# A nanobody against a Methanomicrobiales nucleotidyl transferase domain protein

The surface we are covering is a helical face, with exposed aromatic side chains among acidic ones, together with the strand and loops beside it. It belongs to a polymerase nucleotidyl transferase domain-containing protein from Methanomicrobiales.

Here is the target: MIQLILDKGDEIKRICMKYKVKTLSLTGSGFSGTWDPLHSDIDLIIEFQSLSPEEHADCYFGMVEELESLLGYQVDLIEMSAISNPYLRESFLSSQESLYAIT

And here is the starting nanobody: EVQLVESGGGLVQPGGSLRLSCTTSTSYFSLFTMGWYRQAPGKQRELVASISRRDTTDYADSMKGRFTISRDNARNTVFLEMNNLTTEDTAVYYCNAIRRGKYQPPFNYWGQGTQVTVSS

Folding the sequences together gives this model.
């Protein structure tokens, strides 16, 4: 797990609570250890709590904005429900590290 | 839903200038690549200019030097400065906001368009 993510753990939890996140996980190069801070986005798998369509858009983009401000890098939020390719879905489910889950 | 509202279109003489504006209803404007497209009657919609979140611009070849795209994230507004207009620039101009995900369909929003008519 990238040290940047570890250093910001408490702030990430606060942002997740603010935007009604159910789970958040690190994936991609940040998970695999190949992340290059000069050239890479941060890829996160996210699931929101039950939200109306209007709430979902606000929470999604609010999450992106606040995480990018906190981390100093572009953030790509990946919602598993938006991925129809079963091989891509399997790849994400097997290659993630949890950062937040509501208890 | 993200809504985009264009303004600044109208009737202008050849050689004239117009400035188009597009304002978004969302405070998340800075998360999008913004663009201007146009569609003349009987033609397909074509890219005019785009500007990334990092202010990197891309122009269709025929617009280089005449058109300038810019963005003001504080006002949630993208602009298109159009100079030396000709009758061939007559079209409906559309604002576009797009956020591409690496692994999922993009978030892609369009305005209703503003008419630009170049005629003497």
């Amino acid at each position: 797990m990238i040290q940047l993510i570890l250093d910001k753990g408490d702030e990430i939890k606060r942002i997740c609570m603010k935007y009604k996140v159910k789970t958040l996980s690190l994936t991609g190069s940040g998970f695999s250890g190949t992340w290059d801070p000069l050239h890479s986005d941060i890829d996160l798998i996210i699931e929101f709590q039950s939200l109306s369509p209007e709430e979902h858009a606000d929470c999604y983009f609010g999450m992106v904005e606040e995480l990018e401000s906190l981390l100093g890098y572009q953030v790509d939020l990946i919602e598993m429900s938006a991925i129809s390719n079963p091989y891509l879905r399997e790849s994400f489910l097997s290659s993630q590290e949890s950062l937040y889950a509501i208890t | 839903e993200v809504q985009l509202v264009e303004s600044g279109g109208g009737l202008v003489q050849p050689g004239g200038s117009l400035r188009l504006s597009c304002t978004t209803s969302t405070s998340y404007f800075s998360l999008f690549t913004m663009g201007w497209y146009r569609q003349a009657p009987g033609k397909q919609r074509e890219l005019v200019a785009s500007i990334s979140r990092r202010d990197t611009t891309d122009y269709a070849d025929s617009m280089k030097g005449r058109f300038t795209i810019s963005r003001d994230n504080a006002r949630n507004t993208v602009f298109l400065e159009m100079n030396n207009l000709t009758t061939e620039d007559t079209a409906v101009y559309y604002c576009n906001a797009i956020r591409r995900g690496k692994y999922q369909p993009p978030f892609n929003y369009w305005g209703q368009g503003t008419q630009v008519t170049v005629s003497s």

All structures and effects come from computation, and none from experiment. Numbering runs sequentially along each chain, without an antibody scheme. Every edit is to the binder, and each round builds on the running best.

Round 1. We begin with S27I/Y103I/Q104L. In CDR1, S27 grazes the target's E65. In CDR3, Y103 rests on target I78, L88 and F92, while Q104 touches A82 and hydrogen-bonds to Y60 and the L77 backbone. This variant is a stronger predicted binder and becomes the running best. The pose shifts: I27 has no steady partner, I103 lies against target H56, Y60 and E79, and L104 keeps A82. The binder's R99 gains a hydrogen bond to Y60 but loses its salt bridge to E68. With so much moving, we cannot credit any one edit.

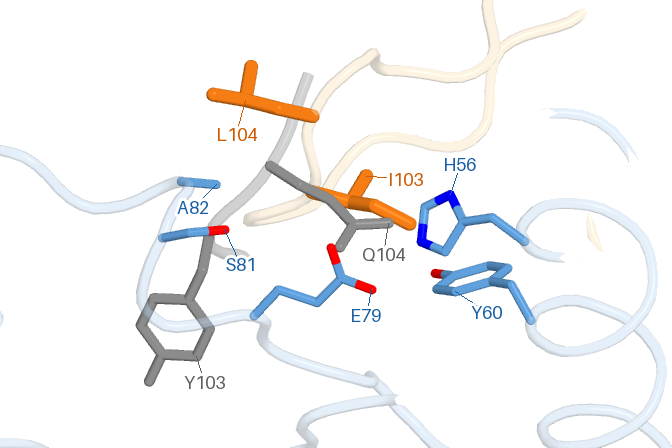
Y103I/Q104L near target H56, Y60, E79 and A82, with the old binder overlaid on the new pose, old side chains gray, new ones orange and target residues blue. Dashes in these pictures mark polar contacts in a single prediction; only those that persist from model to model count as bonds in the text.

Round 2. Next comes Y28F/I103Y. In CDR1, Y28 lies against target F61 and E65, while I103 contacts H56, Y60 and E79. This binder is predicted to bind far more weakly than the running best. It has no reliable pose, so we cannot tell which contacts give way.

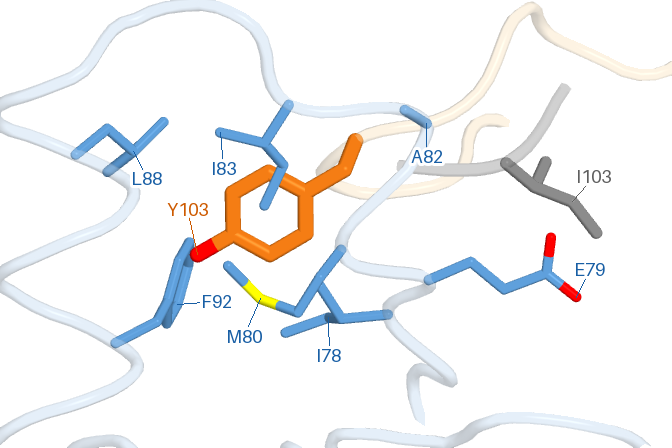
I103Y overlaid on the earlier pose, near target I78, I83, L88 and F92.

Round 3. Now take Y28F alone, removing the hydroxyl from the ring beside target F61 and E65. Predicted affinity falls, and the placement is uncertain. The hydroxyl may suit this partly acidic surface, though the tyrosine's packing contacts do not explain the loss.

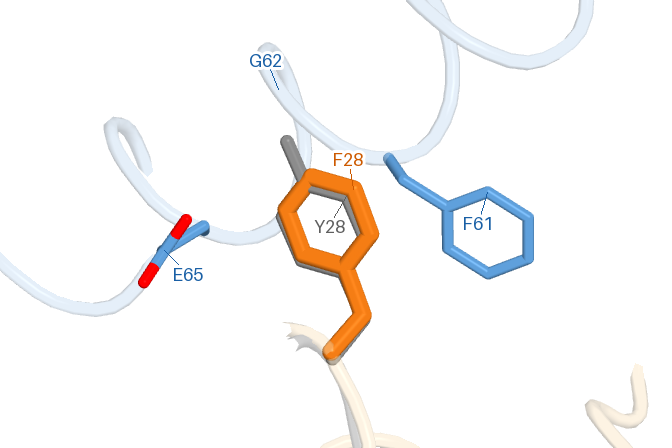
Y28F beside target F61, G62 and E65.

Round 4. Consider R99L/I103Y. In CDR3, R99 leans on target Y60 and F61 and hydrogen-bonds to Y60 and the V75 backbone; I103 sits by H56, Y60 and E79. Binding is likely to be comparable, so the running best stands. In a shifted pose, L99 touches F61, and Y103 reaches I78, I83, L88 and F92. The new hydrophobic packing may offset the lost hydrogen bonds.

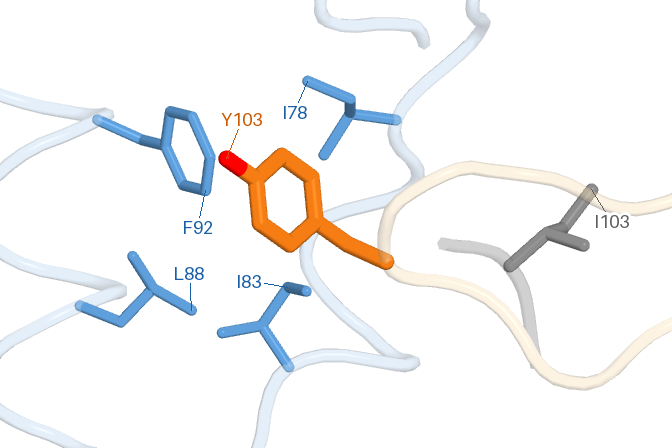
I103Y near target I78, I83, L88 and F92, with the old binder overlaid on the new pose.

Round 5. I103Y by itself replaces the isoleucine against target H56, Y60 and E79. The modelled complex appears less stable than the running best, with no dependable pose. Set beside round 4, this suggests that what tyrosine offers depends on the rest of the loop.

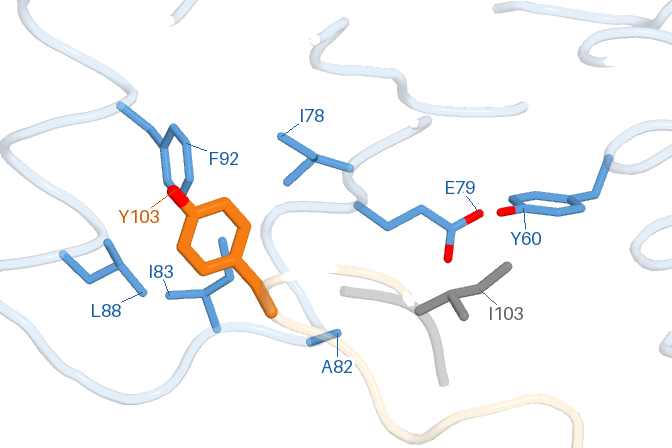
I103Y overlaid on the earlier pose, near target Y60, I78, L88 and F92.

Round 6. R99L alone removes the arginine that touches target F61 and hydrogen-bonds to Y60 and V75. Computationally, it binds comparably, and we keep the running best. L99 packs against Y60 and F61, while the binder's K102 gains a salt bridge to D43 and loses its backbone bond to E79. It looks like an even trade.

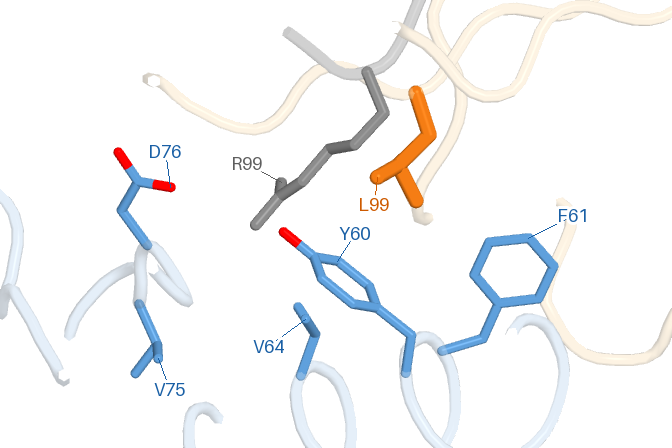
R99L among target Y60, F61, V64 and V75.

Round 7. L104R puts a long, charged side chain where leucine touches target A82. The variant is a weaker predicted binder, and its pose is unresolved. The target's acidic E79 is nearby, but perhaps this version of the loop cannot position arginine to use it.

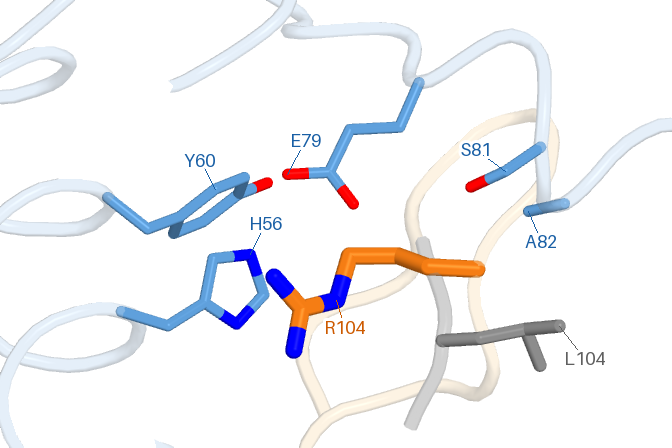
L104R overlaid on the earlier pose, near target Y60, E79 and A82.

Round 8. R53F/R54H/I103L takes us into CDR2. R53 and R54 form salt bridges with target E68 and D41, respectively, and both touch Q74; I103 contacts H56, Y60 and E79. Predicted binding is far weaker, with no trustworthy placement. Losing positive charge opposite acidic residues is a plausible cause, but the edit at 103 could contribute.

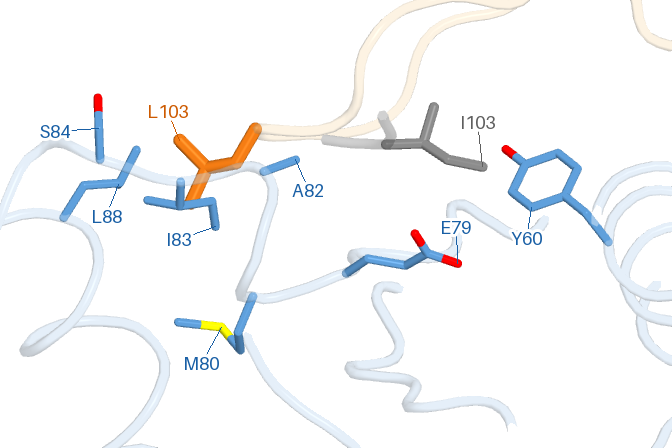
I103L overlaid on the earlier pose, near target Y60, E79, I83 and L88.

Round 9. R99L/L104R exchanges the arginine on target Y60, F61 and V75 for leucine, and the leucine on A82 for arginine. Predicted affinity drops sharply, and no clear pose emerges. Leucine at 99 was neutral alone, so it may leave the loop even less able to accommodate R104.

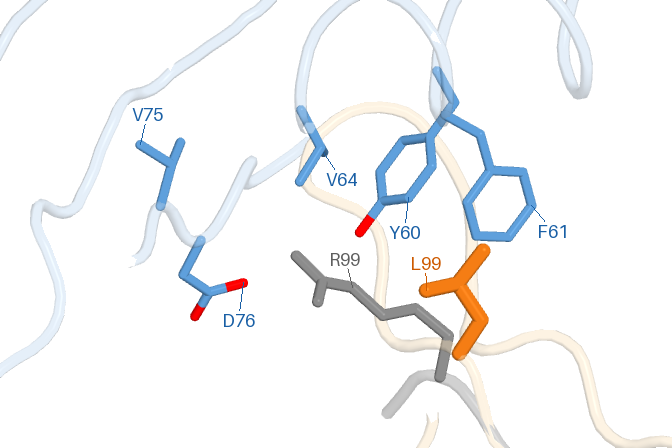
R99L overlaid on the earlier pose, near target Y60, F61 and V75.

Round 10. Y28F/L104R alters the tyrosine on target F61 and E65 and the leucine on A82. Binding is likely to be far poorer, and the model settles on no convincing arrangement. Each edit was unfavorable alone, and their costs seem to accumulate.

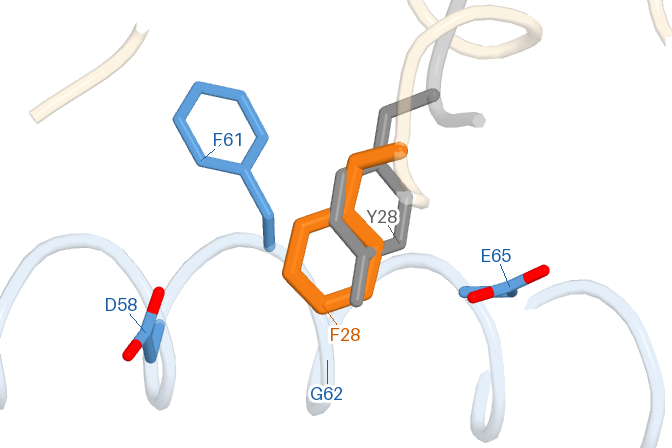
Y28F near target D58, F61, G62 and E65.

Round 11. I103Y/L104R changes neighbors, the first touching target H56, Y60 and E79, the second A82. The modelled complex appears more stable, and this becomes the running best. Y103 covers the hydrophobic patch of I78, I83, L88 and F92, while R104 lies against Y60 and forms a salt bridge with E79. The binder's K102 pairs with D43, and R99 loses its hydrogen bond to Y60.

Notice that each edit alone was predicted to weaken binding. A likely reading is that tyrosine, by moving onto the patch, frees Y60 and E79 for arginine, which in turn steadies the loop.

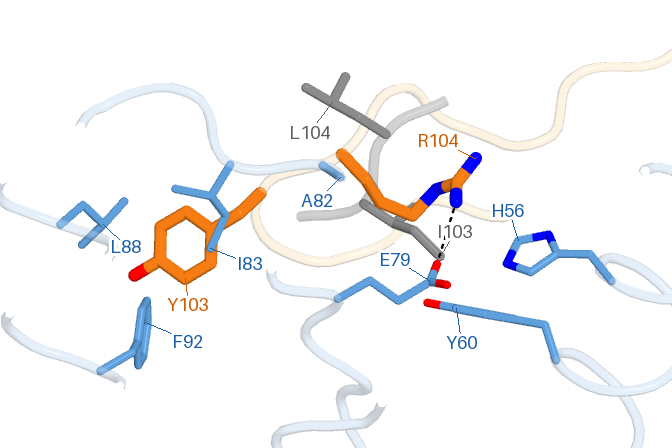
I103Y/L104R near target Y60, E79, I83, L88 and F92, with the old binder overlaid on the new pose.

Round 12. R99P replaces an arginine that now touches only target F61. Computationally, it compares unfavorably with the running best. P99 still meets F61, and the binder's R100 gains salt bridges to D41 and D76, but K102 loses D76 and I78. Proline's constrained backbone may rearrange the loop at K102's expense.

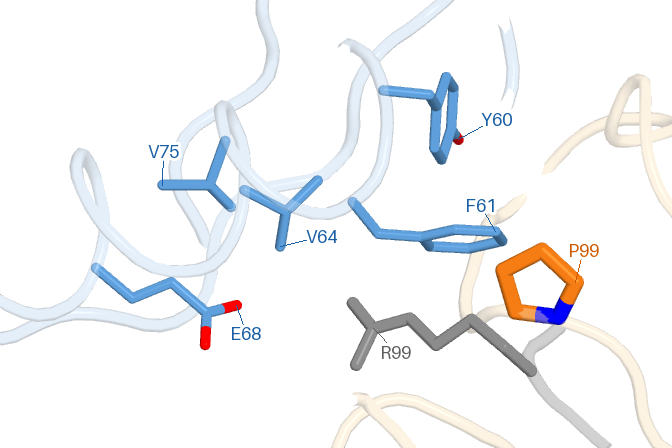
R99P near target Y60, F61 and V64.

Round 13. Now Y28K/L31V/R54A. Y28 covers target F61, G62 and E65; L31, also in CDR1, touches F61, V64 and E65; R54 only brushes Q74. This is a weaker predicted binder. K28 keeps the tyrosine's partners, but the shorter V31 no longer reaches F61, and A54 has no lasting contact. R99 also leaves F61, so looser packing there may be responsible, although I27 moves in and no edit is isolated.

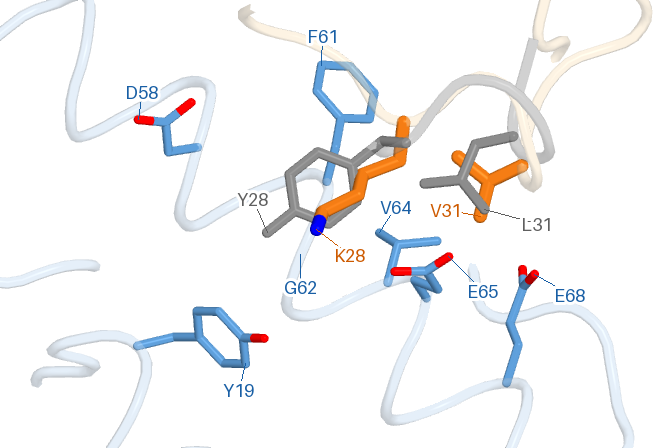
Y28K/L31V near target F61, G62, V64 and E65.

Round 14. We return to R99L, with the arginine's sole partner being target F61. This binder is predicted to bind far more strongly and becomes the running best. L99 also touches F61, so the contacts alone do not explain the gain. In round 6, leucine cost the arginine's hydrogen bonds. Here those are already gone, and it probably replaces an unpaired charge with a better match for the aromatic ring.

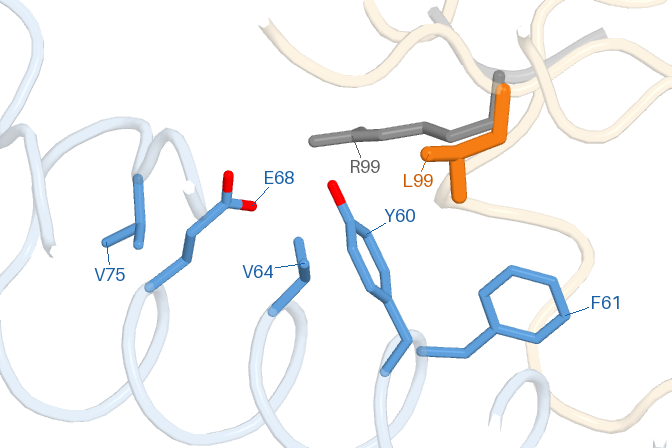
R99L near target Y60, F61, V64 and E68.

Round 15. L99I moves the branch point of the side chain resting on target F61. Predicted affinity is about the same, and we keep leucine. I99 preserves the contact, suggesting that either aliphatic shape serves.

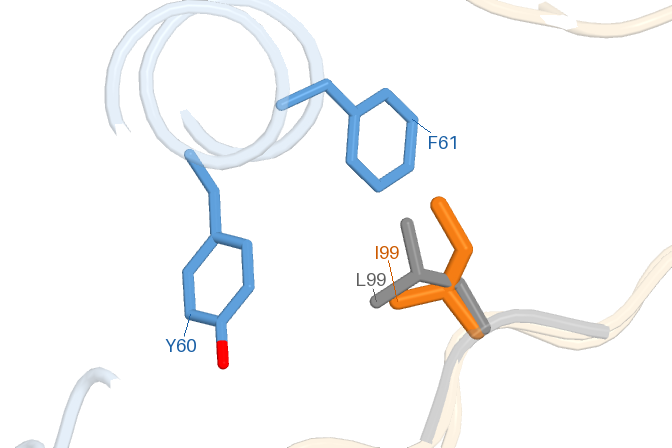
L99I beside target Y60 and F61.

Round 16. Y28T/L31Y/R54N changes the tyrosine on target F61, G62 and E65, the leucine on F61, V64 and E65, and the arginine grazing Q74. Binding is likely to be far poorer. The pose shifts, leaving T28 with a backbone hydrogen bond to D58, Y31 touching only F61, and N54 without a steady partner. The combination probably spoils the fit of CDR1 along the helix.

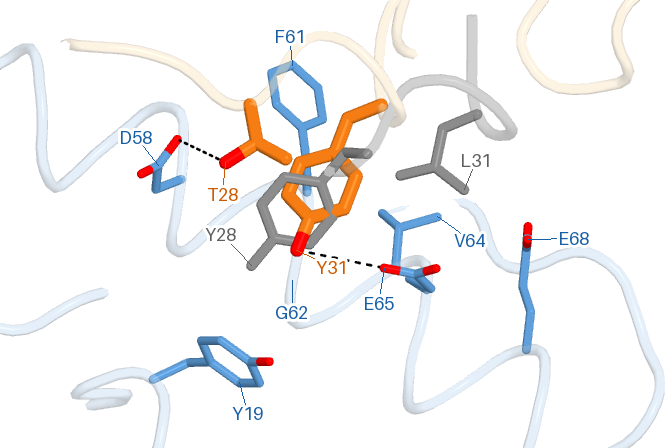
Y28T/L31Y near target D58, F61, V64 and E65.

Round 17. In L31R/R104D/F107L, we replace the leucine on target F61, V64 and E65, the arginine on Y60 and E79, and the CDR3 phenylalanine on A57, Y60 and F61. The modelled complex appears far less stable and has no reliable pose. Aspartate could repel E79, and the other edits could disturb packing around F61, but we cannot apportion the loss.

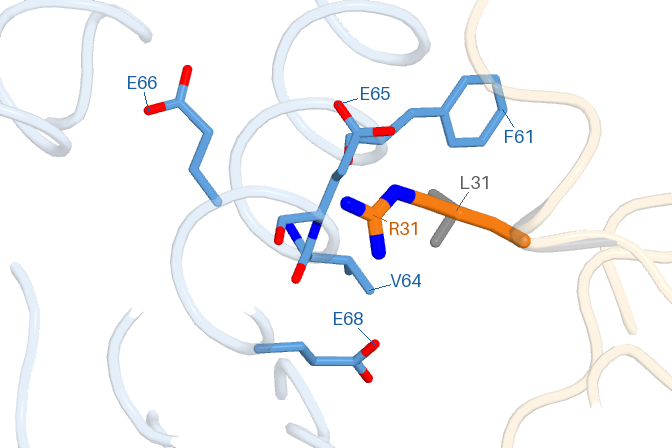
L31R overlaid on the earlier pose, near target F61, V64, E65 and E68.

Round 18. Y28F/F32Q/R54L alters Y28 on target F61, G62 and E65, its CDR1 neighbor F32 on F61, and R54 at the edge of Q74. Computationally, it binds far less favorably, with its placement unresolved. Y28F was costly alone earlier, and polar glutamine may further weaken the cover over F61.

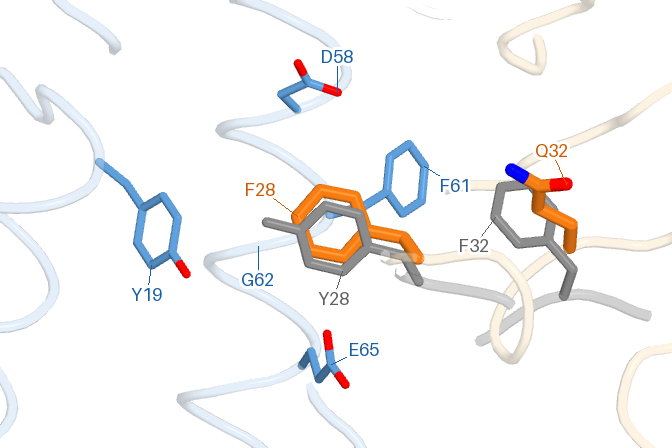
Y28F/F32Q near target D58, F61, G62 and E65.

The overall best is the design from round 14, carrying S27I/R99L/Q104R relative to the start. It is predicted to bind far better than the starting nanobody, and its interface is modelled with confidence.

Here is its sequence: EVQLVESGGGLVQPGGSLRLSCTTSTIYFSLFTMGWYRQAPGKQRELVASISRRDTTDYADSMKGRFTISRDNARNTVFLEMNNLTTEDTAVYYCNAILRGKYRPPFNYWGQGTQVTVSS

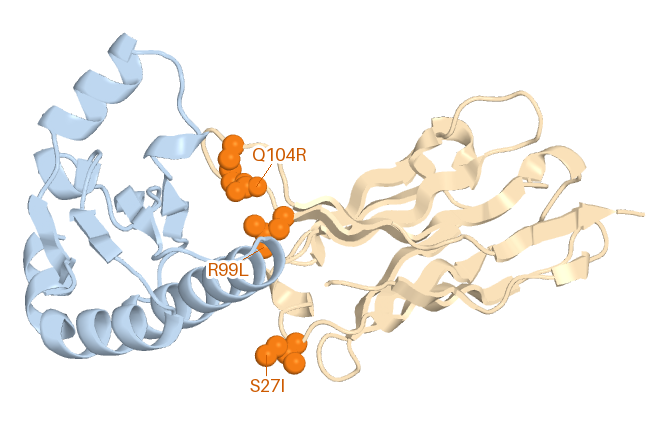
The whole final complex, with the target pale blue, the binder pale orange and side chains that differ from the start as orange spheres.

So what does this target want? The predictions favor a hydrophobic collar around its F61, built from the binder's Y28, L31, F32, F107 and a leucine or isoleucine at 99. They favor tyrosine at 103 on the target's I78, I83, L88 and F92, together with arginine at 104 reaching Y60 and E79. They also favor keeping positive side chains opposite the target's acids, with K102 at D43 and D76, and R53 at E68. I27 is carried along without any demonstrated role.

The predictions argue against phenylalanine at 28, proline at 99, and arginine at 104 without the neighboring tyrosine. Less certainly, because the edits came in groups, they discourage reshaping the collar, removing the CDR2 charges, or placing an acid at 104.